Reshaping a minibinder for a fungal HIT domain-containing protein

The binder covers a surface of this fungal HIT domain-containing protein made of a helical stretch, a neighbouring strand and the loops beside them. The helical stretch is acidic at one end and largely hydrophobic further along.

Target sequence: MVDHAQFFHQVPDDVLADMLPLAKKVAVAIGLEDGQYNLLQNNGPMAHQVVPHVHFHIIPKPSPEEGLKIGWPQKQVTPEDLKKTLGRIKEKL

Starting binder, 93 residues: MTLDELKEILENRLGFEVVDDDDDDDDDTLEYVSDDDDPSIYVSARTDDDGNIEYIEFSLTKRSSDDGKLYDLHLIVYLDGNNVDHAVLSSHQ

The two are predicted to dock like this:
């Protein structure tokens, strides 16, 4: 059983200190600096961590249509949600 | 990317010392060792039938002074033709 560093905050500082400089040196050397890319690290299944140990993903963004798409779902506001919000506001007087 | 191009990157941009690979008919892998780091960084690459690299793996093992445990660090760069498709940096015990 060797899943001790599942989350970013569980990785020892000196291990972290070796991880990202390595990735940076390699990214520059293979030419990723000539374009755009995302550095992504997920913590937990709801955040799409599939493997239960720390992974940093480097994902090139060569065009708006390729690569990682970042967005937050807009919160769907139902009449019930609006009613609840109005109720809370009215409680303040 | 070809193995010759990777060799150029490793020697000239990363300063890695090339270790001769005597497996001519294998998976077309290269082995390199960094000459300036503790721990040493090992590099291998896999090519397809046309001599284009499918992925490059950089790996090292580090003993953390914070918890005394050994960590294996892997950076795998996946290529699609001449482009980086994505890369993954991971650590585990």
């Amino acid at each position: 059983m060797v899943d001790h560093a599942q989350f970013f905050h569980q990785v020892p500082d000196d291990v972290l200190a070796d991880m990202l400089p390595l990735a940076k040196k390699v990214a520059v050397a293979i030419g990723l600096e000539d374009g755009q890319y995302n550095l992504l690290q997920n913590n937990g299944p709801m955040a799409h961590q599939v493997v239960p140990h720390v992974h940093f993903h480097i994902i090139p963004k060569p065009s708006p249509e390729e690569g990682l798409k970042i967005g937050w779902p807009q919160k769907q506001v139902t009449p019930e949600d609006l009613k609840k919000t109005l109720g809370r506001i009215k409680e303040k007087l | 990317m070809t193995l010759d191009e990777l060799k150029e990157i490793l020697e000239n941009r990363l300063g890695f010392e090339v270790v001769d690979d005597d497996d001519d008919d294998d998976d077309d892998t290269l082995e390199y060792v960094s000459d300036d780091d503790d721990p040493s960084i090992y590099v291998s690459a896999r090519t397809d039938d046309d001599g284009n690299i499918e992925y490059i793996e950089f790996s090292l093992t580090k003993r953390s002074s914070d918890d005394g445990k050994l960590y294996d660090l892997h950076l795998i760069v996946y290529l699609d033709g001449n482009n980086v498709d994505h890369a993954v940096l991971s650590s585990h015990q």

Initially, the binder's fifth strand pairs with the backbone of target Phe56 and Ile58, while its first helix and its third and fourth strands lie against the helical stretch. All structures and changes in binding described here are computed, not measured. Substitutions are always in the binder, and each mutant is built from the running best and compared with it.

What happens with Ser65→Lys and Ser91→Pro?

Prediction: The modelled interface improves, and both substitutions enter the running best. In the fifth strand, binder Pro91 keeps serine's contact with target Met19, adds target Val54 and makes a backbone hydrogen bond to target His53. Binder Lys65, in a loop, loses serine's side-chain hydrogen bond to target Asp14 but keeps the backbone one. Proline's rigid ring may steady the strand's end, though either substitution could be responsible.

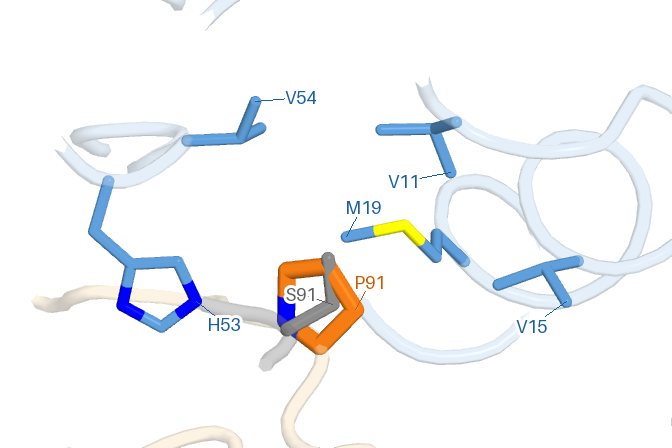
Ser91→Pro, with the old side chain gray, the new one orange and target residues, including Met19, His53 and Val54, blue. Dashes in these pictures mark polar contacts in a single prediction; the discussion ignores those that don't recur across predictions.

How do Asp66→Ile and Leu89→Tyr fare?

Prediction: The modelled interface deteriorates. Binder Ile66 removes a negative loop charge near target Asp13 and Asp14, but gives up hydrogen bonds to their backbone. In the fifth strand, binder Tyr89 reaches target Ala23 and hydrogen-bonds to the backbone of target Met19. The binder's fourth strand loses packing against target Asp18 and Leu22, suggesting that the ring crowds its neighbours.

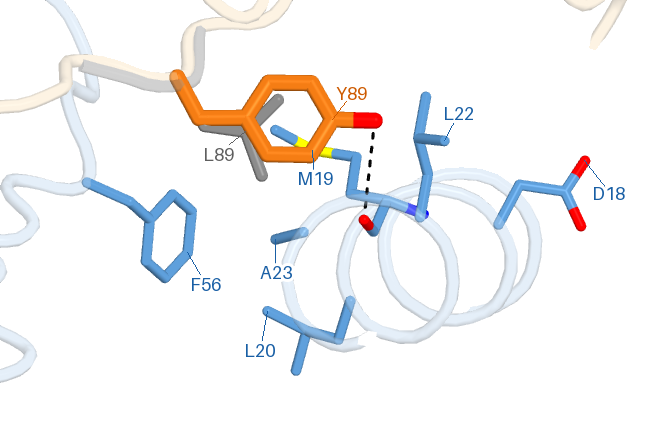
Leu89→Tyr beside target Met19, Leu22, Ala23 and Phe56.

What follows from Phe58→Asn and Lys65→Gly?

Prediction: The modelled interface deteriorates sharply. Binder Phe58, in the third strand, rests against target Val26, whereas the smaller, polar asparagine finds no lasting partner. Binder Gly65 retains the backbone hydrogen bond to target Asp14. Lost hydrophobic cover is the likelier cause, although glycine may also loosen the loop.

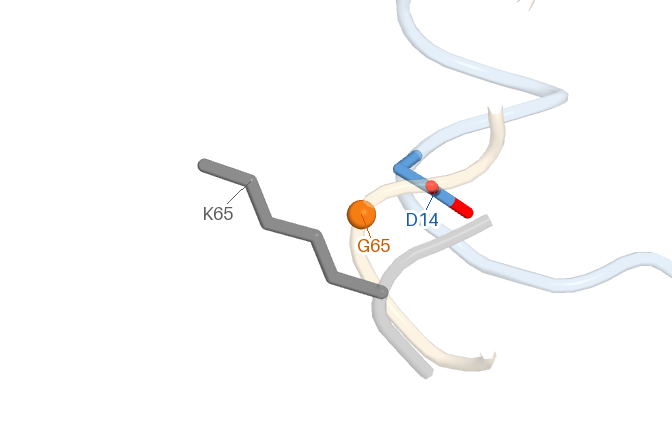
Lys65→Gly beside target Asp14.

What do Asp67→Glu and Leu89→Asn do?

Prediction: The modelled interface holds about level, and neither is kept. Binder loop residue 67 only grazes target Pro12 in either form. Binder Asn89 loses leucine's packing against target Met19 and its backbone pairing with target Phe56. The binder shifts, and new contacts, including binder Leu60 with target Asp18, may compensate.

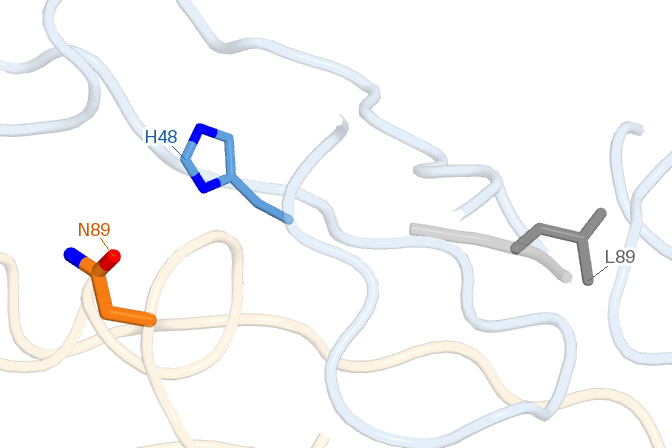
Leu89→Asn near target His48, with the old binder laid onto the new pose.

What about Arg13→Tyr with Ala87→Tyr?

Prediction: The modelled interface is about as good as before, so the running best stands. In the first helix, binder Tyr13 still touches target Ala29 but lacks arginine's hydrogen bonds to the backbone of target Val28 and Ala29. In the fifth strand, binder Tyr87 loses both packing and backbone pairing with target Ile58. The binder again shifts, perhaps offsetting these losses through fresh contacts with target Asp18 and Met19.

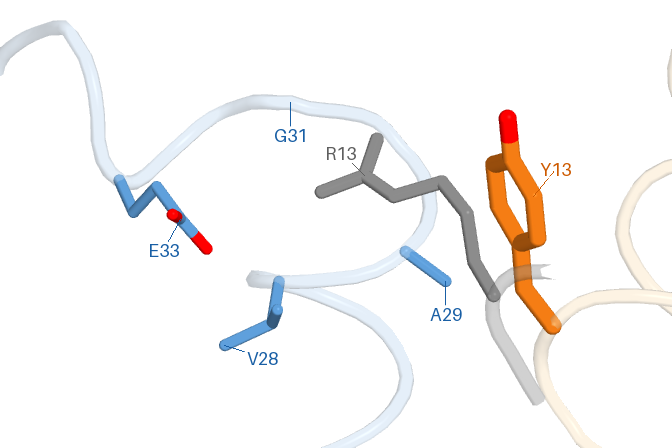
Arg13→Tyr near target Val28, Ala29 and Glu33.

How does the design respond to Asp67→Val and Ala87→Met?

Prediction: The modelled interface improves, and both are carried forward. Where alanine touches only target Ile58, binder Met87 also reaches target Val26, Ala27 and Ile30, with the backbone pairing intact. Its flexible chain seems to fill a hydrophobic space between helix and strand that rigid tyrosine does not. Binder Val67 settles against target Pro12 and removes a charge near the acidic patch, so both may contribute.

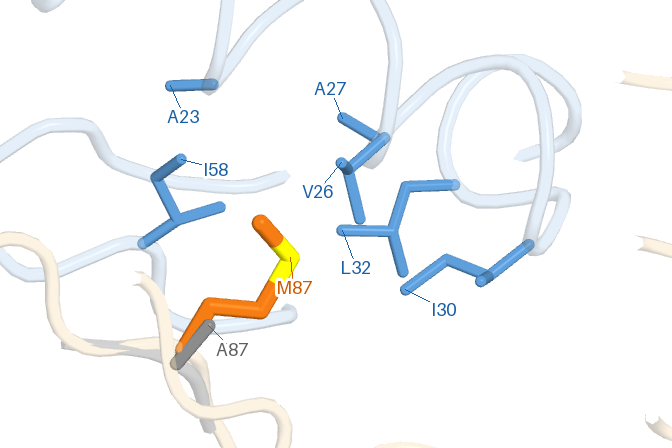
Ala87→Met among target Val26, Ala27, Ile30 and Ile58.

What comes of Asp66→Ile and Asp72→Met?

Prediction: There is little change in the modelled interface, and neither is adopted. Binder Ile66 lies against target Pro12, Asp13 and Asp14, but cannot make aspartate's side-chain hydrogen bonds. Relief from charge repulsion may balance that loss. Binder position 72, in the fourth strand, makes no sustained target contact either way.

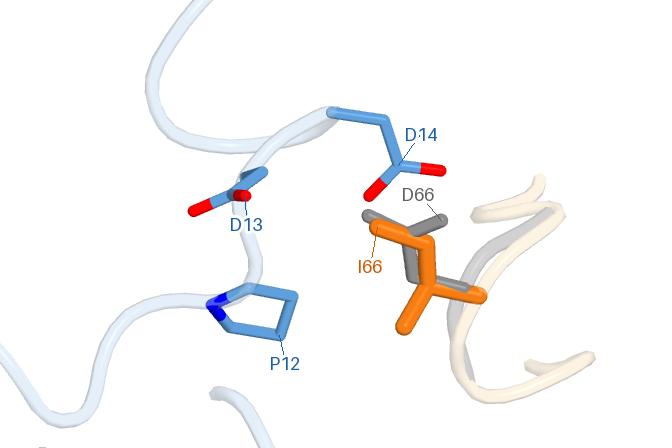
Asp66→Ile beside target Pro12, Asp13 and Asp14.

What if Leu14→Phe accompanies Asp66→Ile?

Prediction: This mutant's modelled interface deteriorates. Binder Leu14, in the first helix, touches target Lys25 and Ala29, and phenylalanine adds target Val26. Binder Ile66 makes the same exchange as in the previous mutant, so suspicion falls on the ring despite its extra contact.

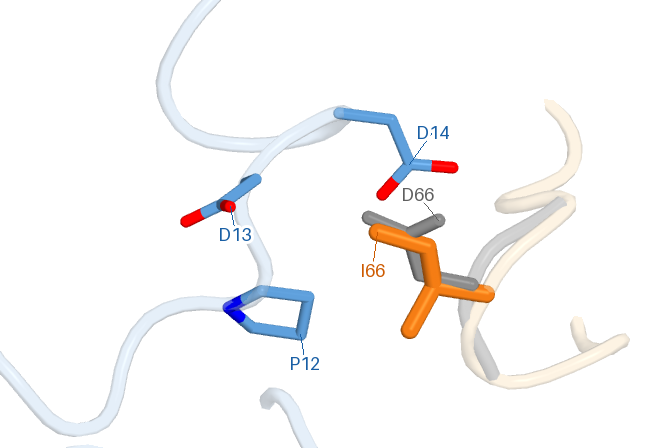
Asp66→Ile with target residues Pro12 through Asp14.

How does Leu14→Phe do alongside Asp72→Met?

Prediction: The modelled interface deteriorates. Binder Phe14 again adds target Val26, binder Met72 stays out of the interface, and binder Pro91 loses touch with target Val2. Since the substitution at 72 is tolerated in another pairing, phenylalanine looks the more probable burden.

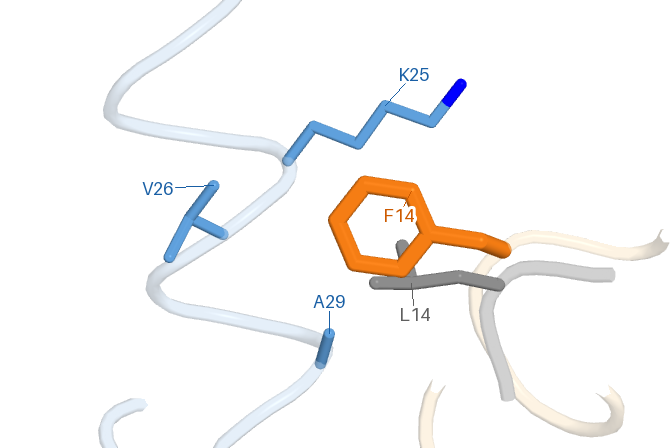
Leu14→Phe beside target Lys25, Val26 and Ala29.

And Leu14→Phe with Asp85→Glu?

Prediction: Again the modelled interface deteriorates. Binder Phe14 packs as before, and fifth-strand residue 85 only brushes target Pro60 with either side chain. Binder Arg13 gains a salt bridge to target Glu33, and binder His86 a hydrogen bond to target His57. These added contacts do not explain the decline.

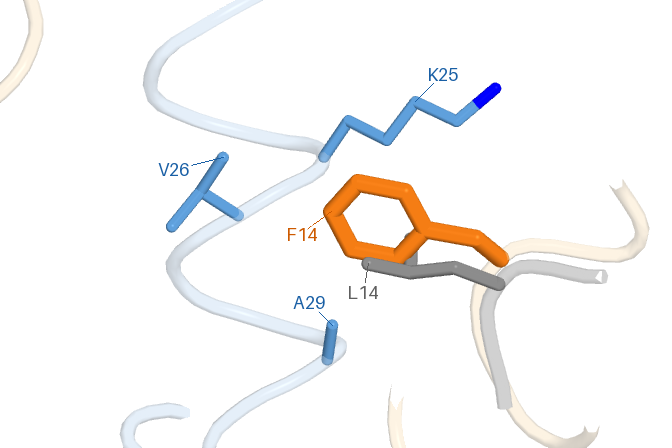
Leu14→Phe with target Lys25, Val26 and Ala29.

What is the effect of Leu14→Phe with Asp23→Val?

Prediction: The modelled interface deteriorates here too. Binder loop position 23 has no stable target contact before or after. Binder Phe14 reaches target Val26, while binder Ile41 parts from target Leu22, possibly because the ring disturbs nearby packing.

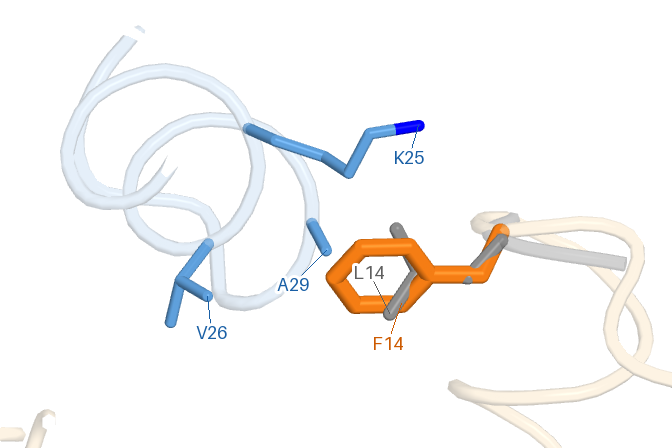
Target Lys25, Val26 and Ala29 around Leu14→Phe.

Where do Leu14→Phe and Gly81→Gln lead?

Prediction: They lead to a deterioration of the modelled interface. Binder Phe14 now touches only target Ala29, losing target Lys25, and binder Arg13 loses its hydrogen bond to the backbone of target Ala29. Binder loop residue 81 remains outside the interface. The ring may be unsettling the first helix.

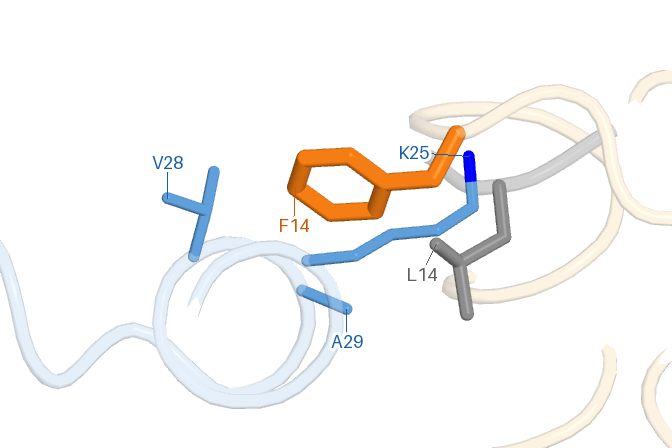
Leu14→Phe near target Lys25, Val28 and Ala29.

What happens when Gly81→Gln joins Val88→Leu?

Prediction: The modelled interface neither improves nor deteriorates appreciably, and the running best stays. In the fifth strand, binder Leu88 lies against target His55 and His57 just as valine does. Binder Gln81 again finds no partner, and its apparent harmlessness points further to phenylalanine as the previous mutant's problem.

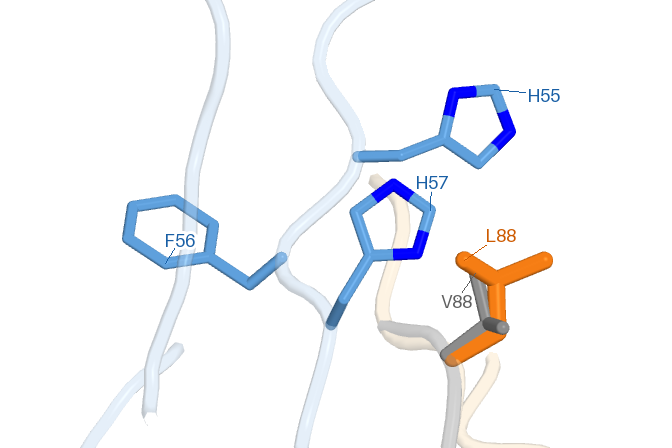
Val88→Leu beside target His55, Phe56 and His57.

How do Leu60→Phe and Leu89→His turn out?

Prediction: The modelled interface deteriorates, and the binder sits differently. In the third strand, binder Phe60 meets target Asp18 and Met19, where leucine only skims target Leu22. Binder His89 moves to target His48, abandoning target Met19 and the backbone pairing with target Phe56. Either ring could drive the rearrangement.

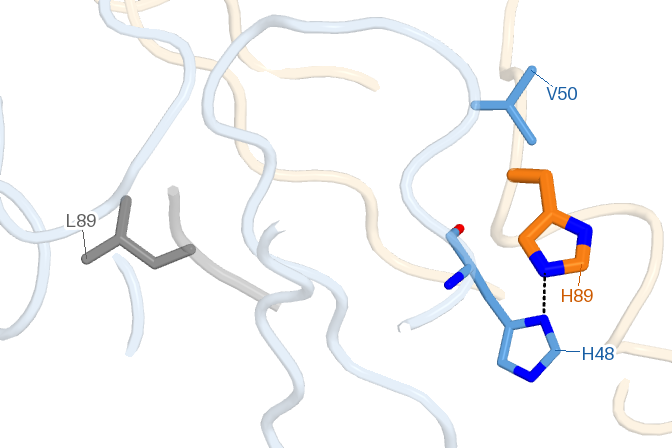
Leu89→His near target His48 and Val50, with the old binder laid onto the new pose.

What results from Leu89→Tyr and Ser90→Thr?

Prediction: With this pair, the modelled interface deteriorates. Binder Tyr89 adds contacts with target Leu22 and Ala23 and a hydrogen bond to the backbone of target Met19, while binder Thr90 trades target His55 for His53. Binder Leu73 loses target Asp18 and Leu22. As before, tyrosine seems to gain its contacts at the fourth strand's expense.

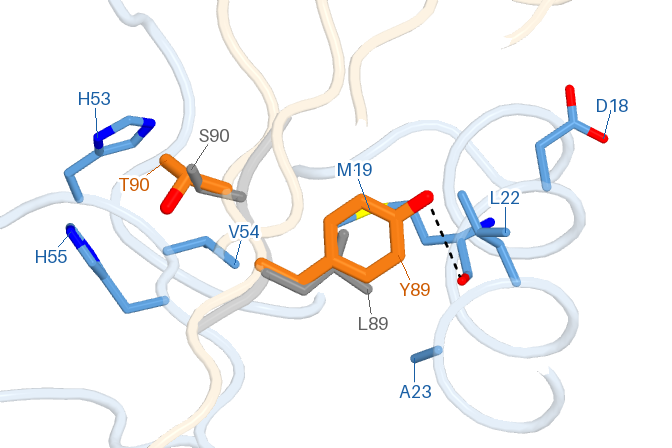
Leu89→Tyr and Ser90→Thr near target Met19, Leu22, Ala23, His53 and His55.

What do Arg13→Ala and Leu75→Phe bring?

Prediction: The modelled interface deteriorates greatly. Binder Ala13 still touches target Ala29 but loses the hydrogen bond to its backbone. In the fourth strand, binder Phe75 keeps target Val26 and exchanges target Leu22 for Ala23 and Ile58, while binder Ile41 also leaves target Leu22. Because an earlier mutant loses the arginine without evident cost, crowding at 75 is a plausible cause, though the two effects are not separated.

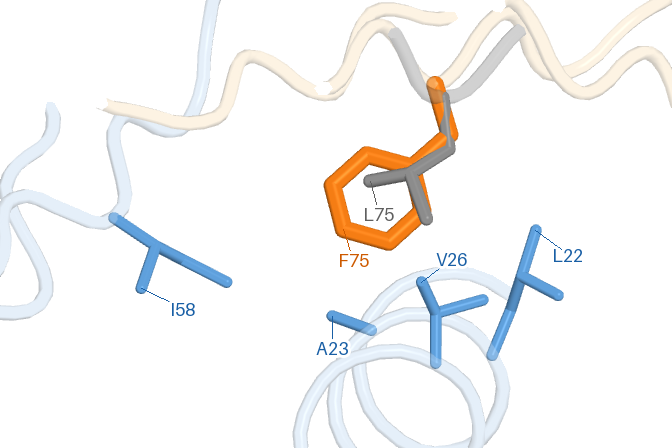
Leu75→Phe among target Leu22, Ala23, Val26 and Ile58.

The best design overall carries Ser65→Lys, Asp67→Val, Ala87→Met and Ser91→Pro. Its modelled interface is greatly improved over the start and is predicted with confidence.

Final binder: MTLDELKEILENRLGFEVVDDDDDDDDDTLEYVSDDDDPSIYVSARTDDDGNIEYIEFSLTKRSKDVGKLYDLHLIVYLDGNNVDHMVLSPHQ

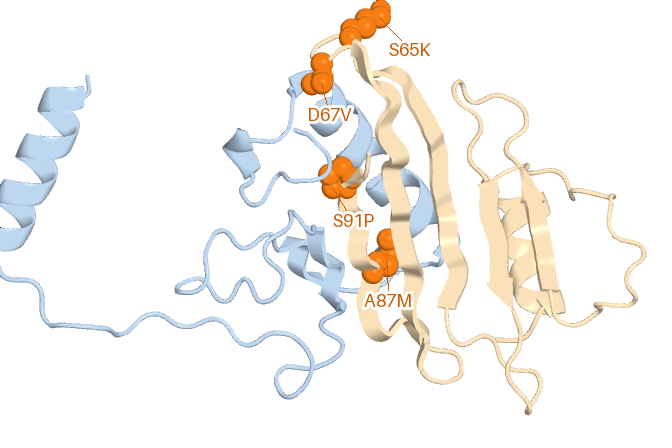
The final complex, with the target pale blue, the binder pale orange and the substituted side chains as orange spheres.

Against this target, the predictions favor a binder strand paired with target Phe56 and Ile58, carrying nonaromatic hydrophobic side chains: methionine at 87, leucine at 89 and proline at 91. Binder Leu14, Phe58, Leu73 and Leu75 cover the hydrophobic face of the target helix. At the edges, the favored design sets binder Val67 against target Pro12, hydrogen-bonds binder Arg13 to target Ala29, and pairs binder Lys62 and Asp37 with the opposite charges of target Asp18 and Lys25.

The predictions disfavor aromatic rings in place of binder leucines 14, 75 and 89, and a small polar residue at 58. Because substitutions come in pairs, these preferences are inferences, best supported at position 14. A larger side chain appears to help where it fills open space and preserves the backbone pairing, but extra contacts alone do not ensure a better modelled interface.